Q: The target is a putative FlgJ-like protein from Legionella.

Target sequence: MNTGCNSITPHPQLLEVLFACRQRSARVFNDVLGLHDVDHLAIGFVSPQQQLLILSSTPALEFNLFSRHLWRFDQSYSLTWITKQGFAGWQSLYHPACYHELFYYKQLKTHYRRGHSLAVANKHQPLVFSYASHKDTETGDISRDLGKMGYYCAQLLQPLVEPLGF

Starting minibinder: NSKRIKKLIKAMLEYFAEDYSGKDRKILLEIIEKAESMSTEDLISLLESVIDESDDDDLAYYLRQLVKILSQ

Backbone model:
Amino acid sequence: MNTGCNSITPHPQLLEVLFACRQRSARVFNDVLGLHDVDHLAIGFVSPQQQLLILSSTPALEFNLFSRHLWRFDQSYSLTWITKQGFAGWQSLYHPACYHELFYYKQLKTHYRRGHSLAVANKHQPLVFSYASHKDTETGDISRDLGKMGYYCAQLLQPLVEPLGF
Amino acid sequence: NSKRIKKLIKAMLEYFAEDYSGKDRKILLEIIEKAESMSTEDLISLLESVIDESDDDDLAYYLRQLVKILSQ
């Protein structure tokens, strides 16, 4: 868990970008959704100032995480985990203090049976790809598929976050 | 500032309305249509009245968050 000066914080305009860019981001996500049973994809961008912006195919998911302050207990948004460039199932990333709430808002409420997060670096920029499916079964290498889908979307979505220093 | 915040409120309502039908959807679309012509105080009062009448916990929560944004 990252604390102090090495933590990630939400950019002040996270909610604005999440919703105001929805139609543009949805066109990009629609190029990949449905492949490999992926029903949800979100891209987290980390700025040099360690701020977070997210573009999401399911903005309500992130809205609940950030408005309810649950994101602090989702280790997929911890700088420590992101810099390890890990791949993990969502349940393994829920801090025990808020496990039930995170499971409810990310999986039960959304009906996402499976979720995974993948941390990568694009050049020098940390990125977090978050994906989910309504189905309980996997069809292929989830890590590789998420990486391909996430990278494709991140490259096309980058111009939406560049004006804010990302 | 007020204009930018009302644009955000509209974008959020448009998204939330996609998950609703019937009366709830109709109410959300009416708010979207009126939001920019209403004073902030009147918009807050309208949202609070919809919250009080709502049978849907998620809708009520979303609208409370919009009231918080408008009340800053």

A: All structures and changes in binding described here come from computation, not measurement.

Q: What does Ile31Ala/Tyr61His do to the binder?

A: Ile31, on helix 2, has no lasting target contact, while Tyr61, on helix 4, hydrogen-bonds to target Ser67 and rests against Arg68. Predicted binding is greatly improved, and this mutant becomes the current lead. His61 keeps both interactions and also packs against Ser67. Binder Asp58 gains a salt bridge to target Arg68, and binder Leu8 reaches target Phe19 and Ala20, though helix 1 loses two salt bridges. The smaller ring may seat better, but neither mutation is tested alone.

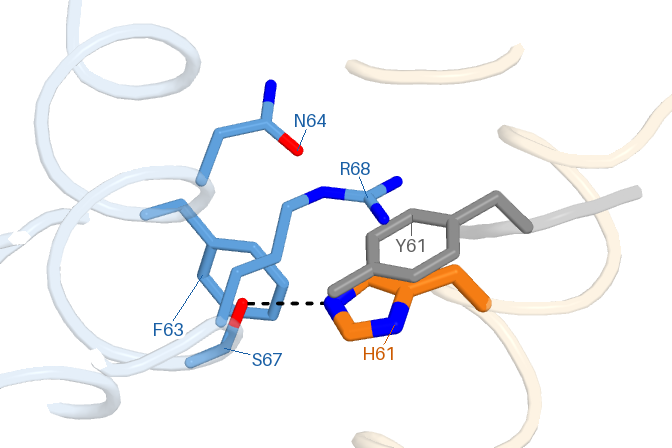
Tyr61His near target Phe63, Asn64, Ser67 and Arg68, with the old side chain gray, the new one orange and target residues blue. In every panel, a dashed line is a polar contact in that particular model; some don't hold up in repeat predictions, and the text doesn't count them.

Q: What about Phe16Met/Gln65Asn?

A: Binder Phe16, on helix 1, lies against target Phe19 and Phe63; binder Gln65, on helix 4, meets target Phe63 and Ser67. The calculation strongly disfavors the pair. No reliable bound arrangement emerges, so it is only an inference that losing a ring and shortening a side chain leaves Phe63 poorly covered.

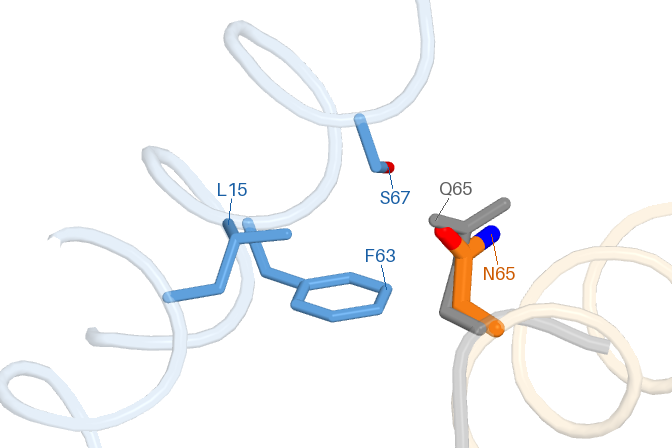
Gln65Asn beside target Leu15, Phe63 and Ser67.

Q: How does Leu8Phe fare?

A: Leu8, on helix 1, touches target Glu16, Phe19 and Ala20. The mutation is predicted to impair binding severely and is dropped. Phe8 keeps the first two contacts and trades Ala20 for target Leu15, while binder Arg4 regains its salt bridge to Glu16. The ring may fit this setting less well than leucine, but the contacts hardly explain so large a loss.

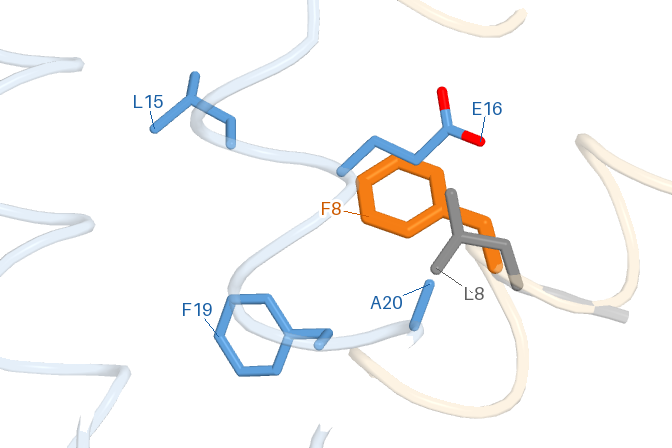
Leu8Phe with target Leu15, Glu16, Phe19 and Ala20.

Q: And Met12Ile/Tyr62Thr/Ile69Tyr?

A: Met12, on helix 1, spans target Phe19 and Phe63. On binder helix 4, Tyr62 contacts target Phe63 and hydrogen-bonds to Asn64, and Ile69 touches target Glu16. Predicted binding is sharply reduced. Ile12 retains only Phe19, Thr62 retains only Phe63, and Tyr69 moves to target Leu15. The shorter, beta-branched residues at 12 and 62 may lack reach and suit a helix poorly, though the three effects cannot be separated.

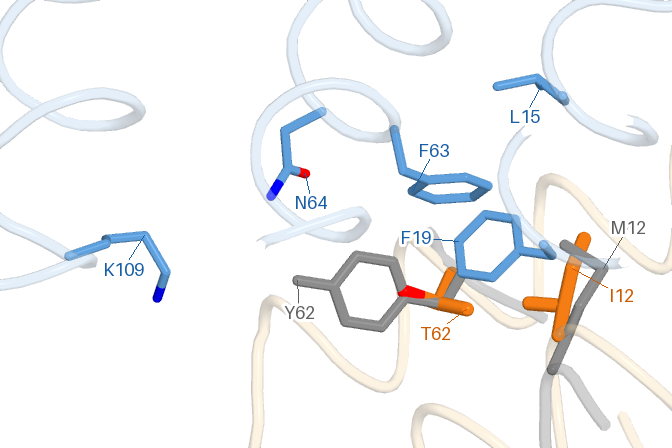
Tyr62Thr and Met12Ile among target Leu15, Phe19, Phe63, Asn64 and Lys109.

Q: What happens with Leu8Val/Ile69Trp?

A: Both original residues touch target Glu16, and Leu8 also reaches target Phe19 and Ala20. This combination is predicted to destabilize the complex considerably. Val8 holds only Glu16, while Trp69 contacts target Leu15 and Glu16. Valine may be too short here, or tryptophan too bulky; its extra contact does not rescue the mutant.

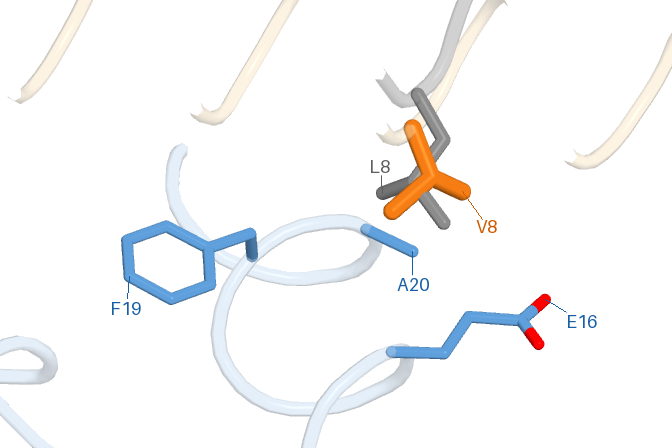
Leu8Val next to target Glu16, Phe19 and Ala20.

Q: What is predicted for Met12Val/Tyr15Leu/Tyr62Gln?

A: Tyr15, on helix 1, lies across target Phe19, Arg22, Pro59 and Ala60. Met12 touches target Phe19 and Phe63, and Tyr62 target Phe63 and Asn64. The mutant is heavily disfavored by the calculation and cannot be placed on the target with confidence. Removing two rings while shortening position 12 probably strips away too much packing surface.

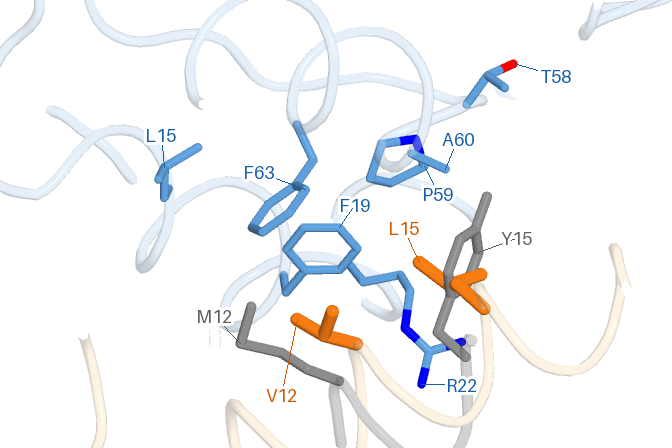
Tyr15Leu and Met12Val facing target Phe19, Arg22, Pro59, Ala60 and Phe63.

Q: How about Leu8Tyr/Met38Phe?

A: Leu8 still sits against target Glu16, Phe19 and Ala20, whereas Met38, in a binder loop, has no consistent partner on the target. A large reduction in binding is predicted. Tyr8 touches target Leu15 and Glu16 and hydrogen-bonds to the Glu16 backbone, but gives up Phe19 and Ala20. That lost nonpolar contact may matter. Phe38 makes no lasting contact either, though it could affect the binder's fold.

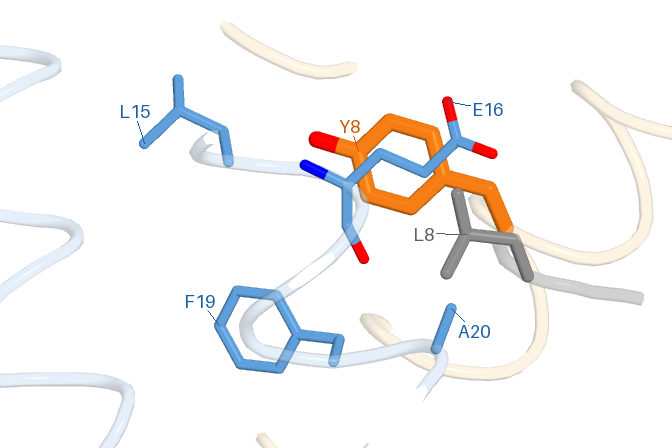
Leu8Tyr alongside target Leu15, Glu16, Phe19 and Ala20.

Q: What does His61Arg/Tyr62Thr do?

A: His61 hydrogen-bonds to target Ser67 and leans on Arg68, and Tyr62 engages target Phe63 and Asn64. Together the mutations are predicted to impair binding greatly, leaving no dependable model of the complex. Arginine might be repelled by target Arg68, but Tyr62Thr also appears in an earlier disfavored mutant and could contribute.

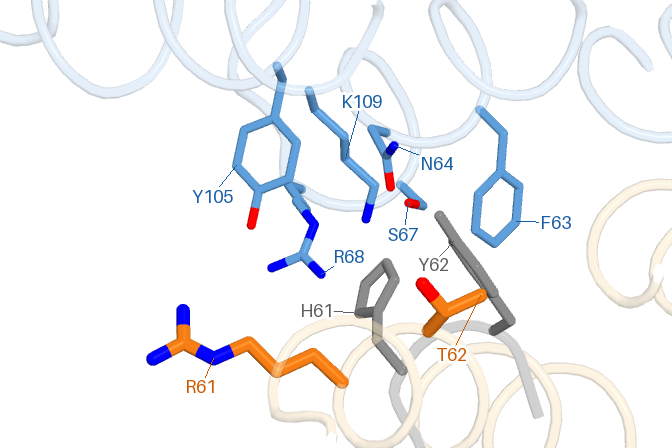
His61Arg and Tyr62Thr near target Phe63, Asn64, Ser67 and Arg68.

Q: And Tyr62Leu?

A: The tyrosine packs against target Phe63 and Asn64, with a hydrogen bond to the latter. Leucine is favored by the calculation, and the mutant becomes the current lead. Leu62 touches only Phe63. Binder Tyr15 gains a hydrogen bond to the backbone of target Ala60, binder Arg4 again pairs with target Glu16, and binder Leu8 leaves target Phe19 and Ala20. The Asn64 bond thus seems dispensable, and a nonpolar, helix-friendly side chain may let the binder settle better on Phe63.

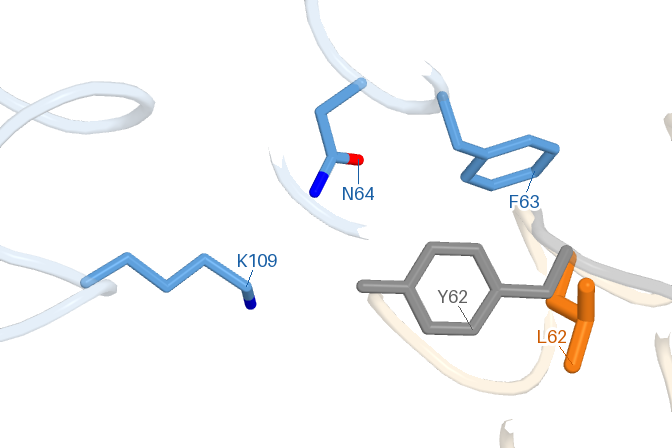
Tyr62Leu with target Phe63, Asn64 and Lys109.

Q: What comes of Lys7Arg/Leu8Phe/Gln65Phe?

A: Lys7, on helix 1, has no persistent target contact. Leu8 now touches only target Glu16, and Gln65 meets target Phe63 and Ser67. The trio is predicted to stabilize the complex, so all three enter the current lead. Arg7 likewise finds no regular partner, while Phe8 and Phe65 keep the old contacts and each add target Leu15. Binder Ala11 also meets target Phe19. The two rings plausibly extend the hydrophobic interface. Since Leu8Phe alone is strongly disfavored in an earlier lead, either its surroundings now suit it or the other mutations outweigh its cost.

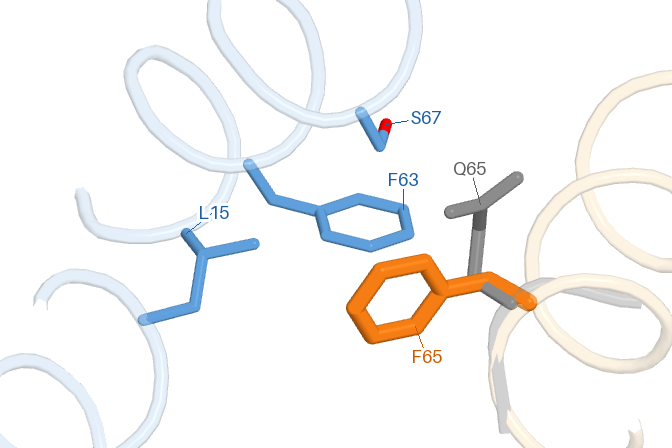
Gln65Phe beside target Leu15, Phe63 and Ser67.

Q: How does Phe65Arg compare?

A: Phe65 covers target Leu15, Phe63 and Ser67. With arginine there, predicted binding is much reduced. Arg65 still reaches Phe63 and Ser67 but loses Leu15. This single mutation suggests that the largely nonpolar patch prefers a hydrophobic ring to a charged group, which is costly to pull out of water.

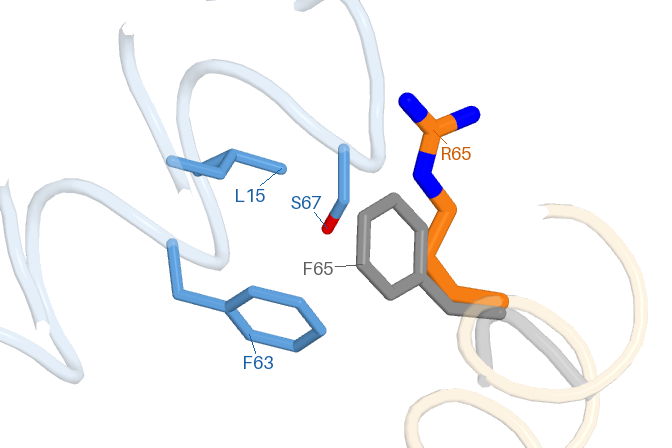
Phe65Arg near target Leu15, Phe63 and Ser67.

Q: What about Phe16Trp?

A: Phe16 now nestles among target Phe19, Ala60 and Phe63. Tryptophan is predicted to impair binding, so phenylalanine stays. Trp16 keeps Ala60 and Phe63 but no longer touches Phe19, perhaps because the larger ring cannot sit the same way between the target's phenylalanines.

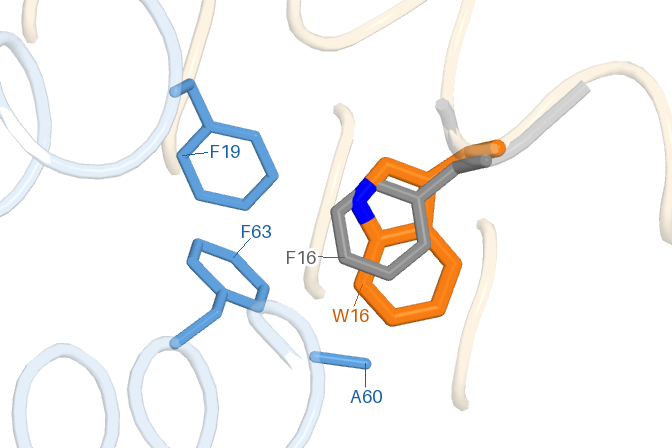
Phe16Trp among target Phe19, Ala60 and Phe63.

Q: What is the effect of Arg4Gln/His61Asp?

A: Arg4, on helix 1, forms a salt bridge with target Glu16. His61 touches target Phe63, Ser67 and Arg68, hydrogen-bonding to the serine. The calculation disfavors this mutant by a wide margin and gives no trustworthy binding geometry. Aspartate might look complementary to Arg68, but losing the histidine ring, the Arg4 salt bridge or both presumably costs more than any attraction returns.

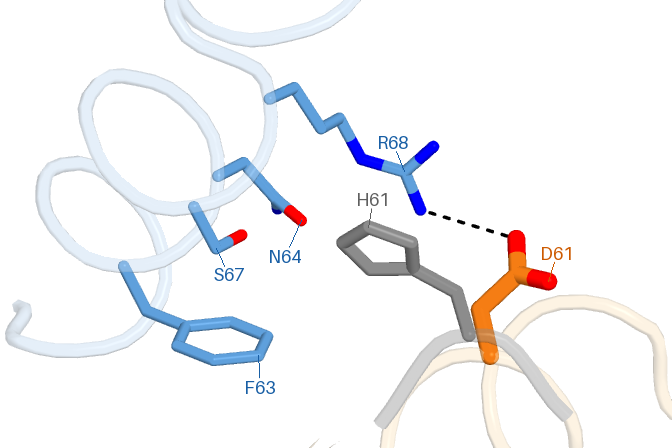
His61Asp facing target Phe63, Asn64, Ser67 and Arg68.

Q: And Arg4Ile/Met12Phe?

A: Arg4 pairs with target Glu16, and Met12 bridges target Phe19 and Phe63. Marked destabilization of the complex is predicted. Ile4 has no lasting hold on the target, whereas Phe12 keeps both of methionine's partners and binder Phe8 gains Phe19. The missing salt bridge is one likely cause; a rigid ring crowding the space of a flexible methionine is another.

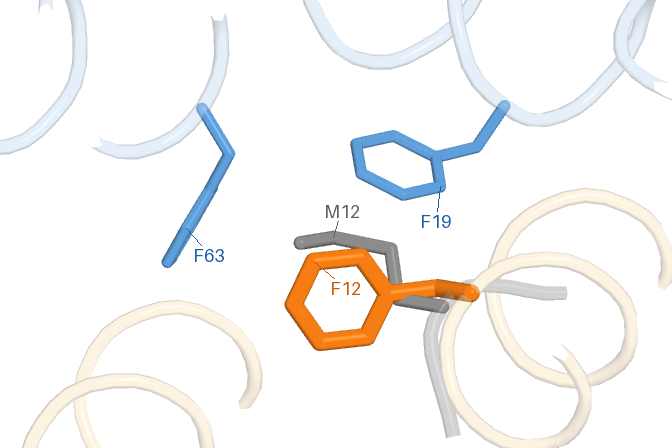
Met12Phe next to target Phe19 and Phe63.

Q: How does Phe8Ile/Phe16Met turn out?

A: Phe8 lies on target Leu15 and Glu16, and binder Phe16 on target Phe19, Ala60 and Phe63. Predicted binding is steeply reduced. Ile8 keeps only Glu16 and Met16 only Ala60. Binder Ala11 also leaves Phe19, and binder Tyr15 loses its hydrogen bond. Without these two rings, helix 1 appears to cover the target's hydrophobic surface less fully.

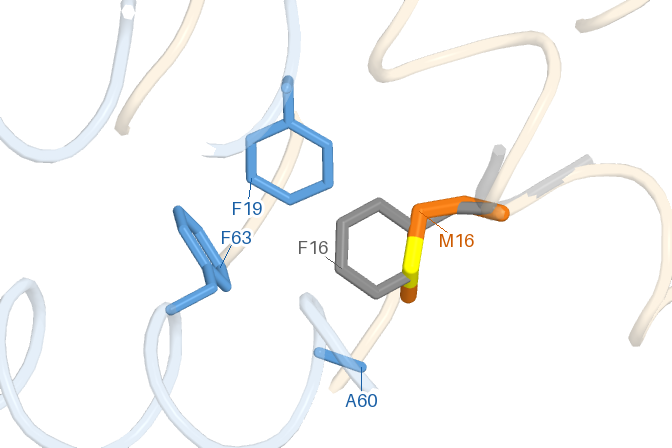
Phe16Met with target Phe19, Ala60 and Phe63.

Q: What does Asp58Gln change?

A: Asp58, on helix 4, forms salt bridges with target Arg68 and Lys109. Predicted binding is essentially unchanged, and the current lead keeps aspartate. Gln58 hydrogen-bonds to target Asn64 and rests against Lys109, while binder Asp57 takes over the bridge to Arg68. These replacements may offset what is lost.

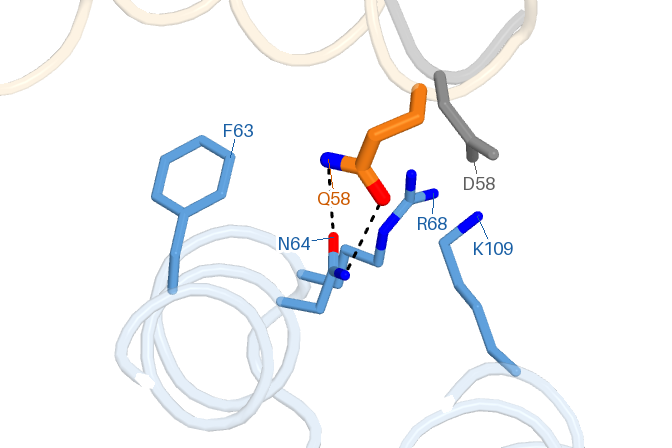
Asp58Gln among target Phe63, Asn64, Arg68 and Lys109.

Q: Which design is best overall?

A: It carries Lys7Arg/Leu8Phe/Ile31Ala/Tyr61His/Tyr62Leu/Gln65Phe. Its predicted binding is greatly improved over the start, and its interface is modelled with confidence.

Final sequence: NSKRIKRFIKAMLEYFAEDYSGKDRKILLEAIEKAESMSTEDLISLLESVIDESDDDDLAHLLRFLVKILSQ

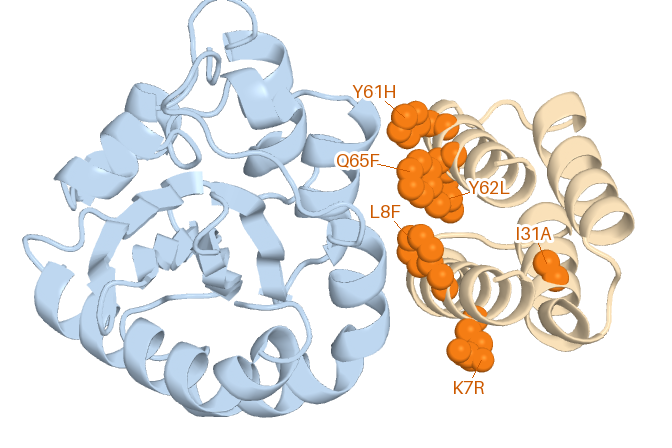
The final complex, with the target pale blue, the binder pale orange and side chains that differ from the start as orange spheres.

Q: What does this target want from a binder?

A: The predictions favor hydrophobic coverage of target Leu15, Phe19, Ala60 and Phe63 by two helices. Binder helix 1 supplies a flexible Met12, a Tyr15 that both packs and hydrogen-bonds, and Phe16, with Ala11 alongside. Binder helix 4 supplies an aliphatic Leu62 and an aromatic Phe65. Binder Phe8 also reaches target Leu15, but is favored only in combination.

Around that core, they favor polar partners: binder Arg4 for target Glu16, and the compact ring of binder His61 for target Ser67 and Arg68. Binder position 58 accepts aspartate or glutamine near target Lys109.

They argue most directly against arginine at binder position 65 and tryptophan at 16. Mutants that remove Arg4, replace Met12 or Tyr15, or put valine, isoleucine or tyrosine at 8, methionine at 16, arginine or aspartate at 61, threonine at 62 or a large ring at 69 are also disfavored, though each carries several mutations, so no single one can be blamed.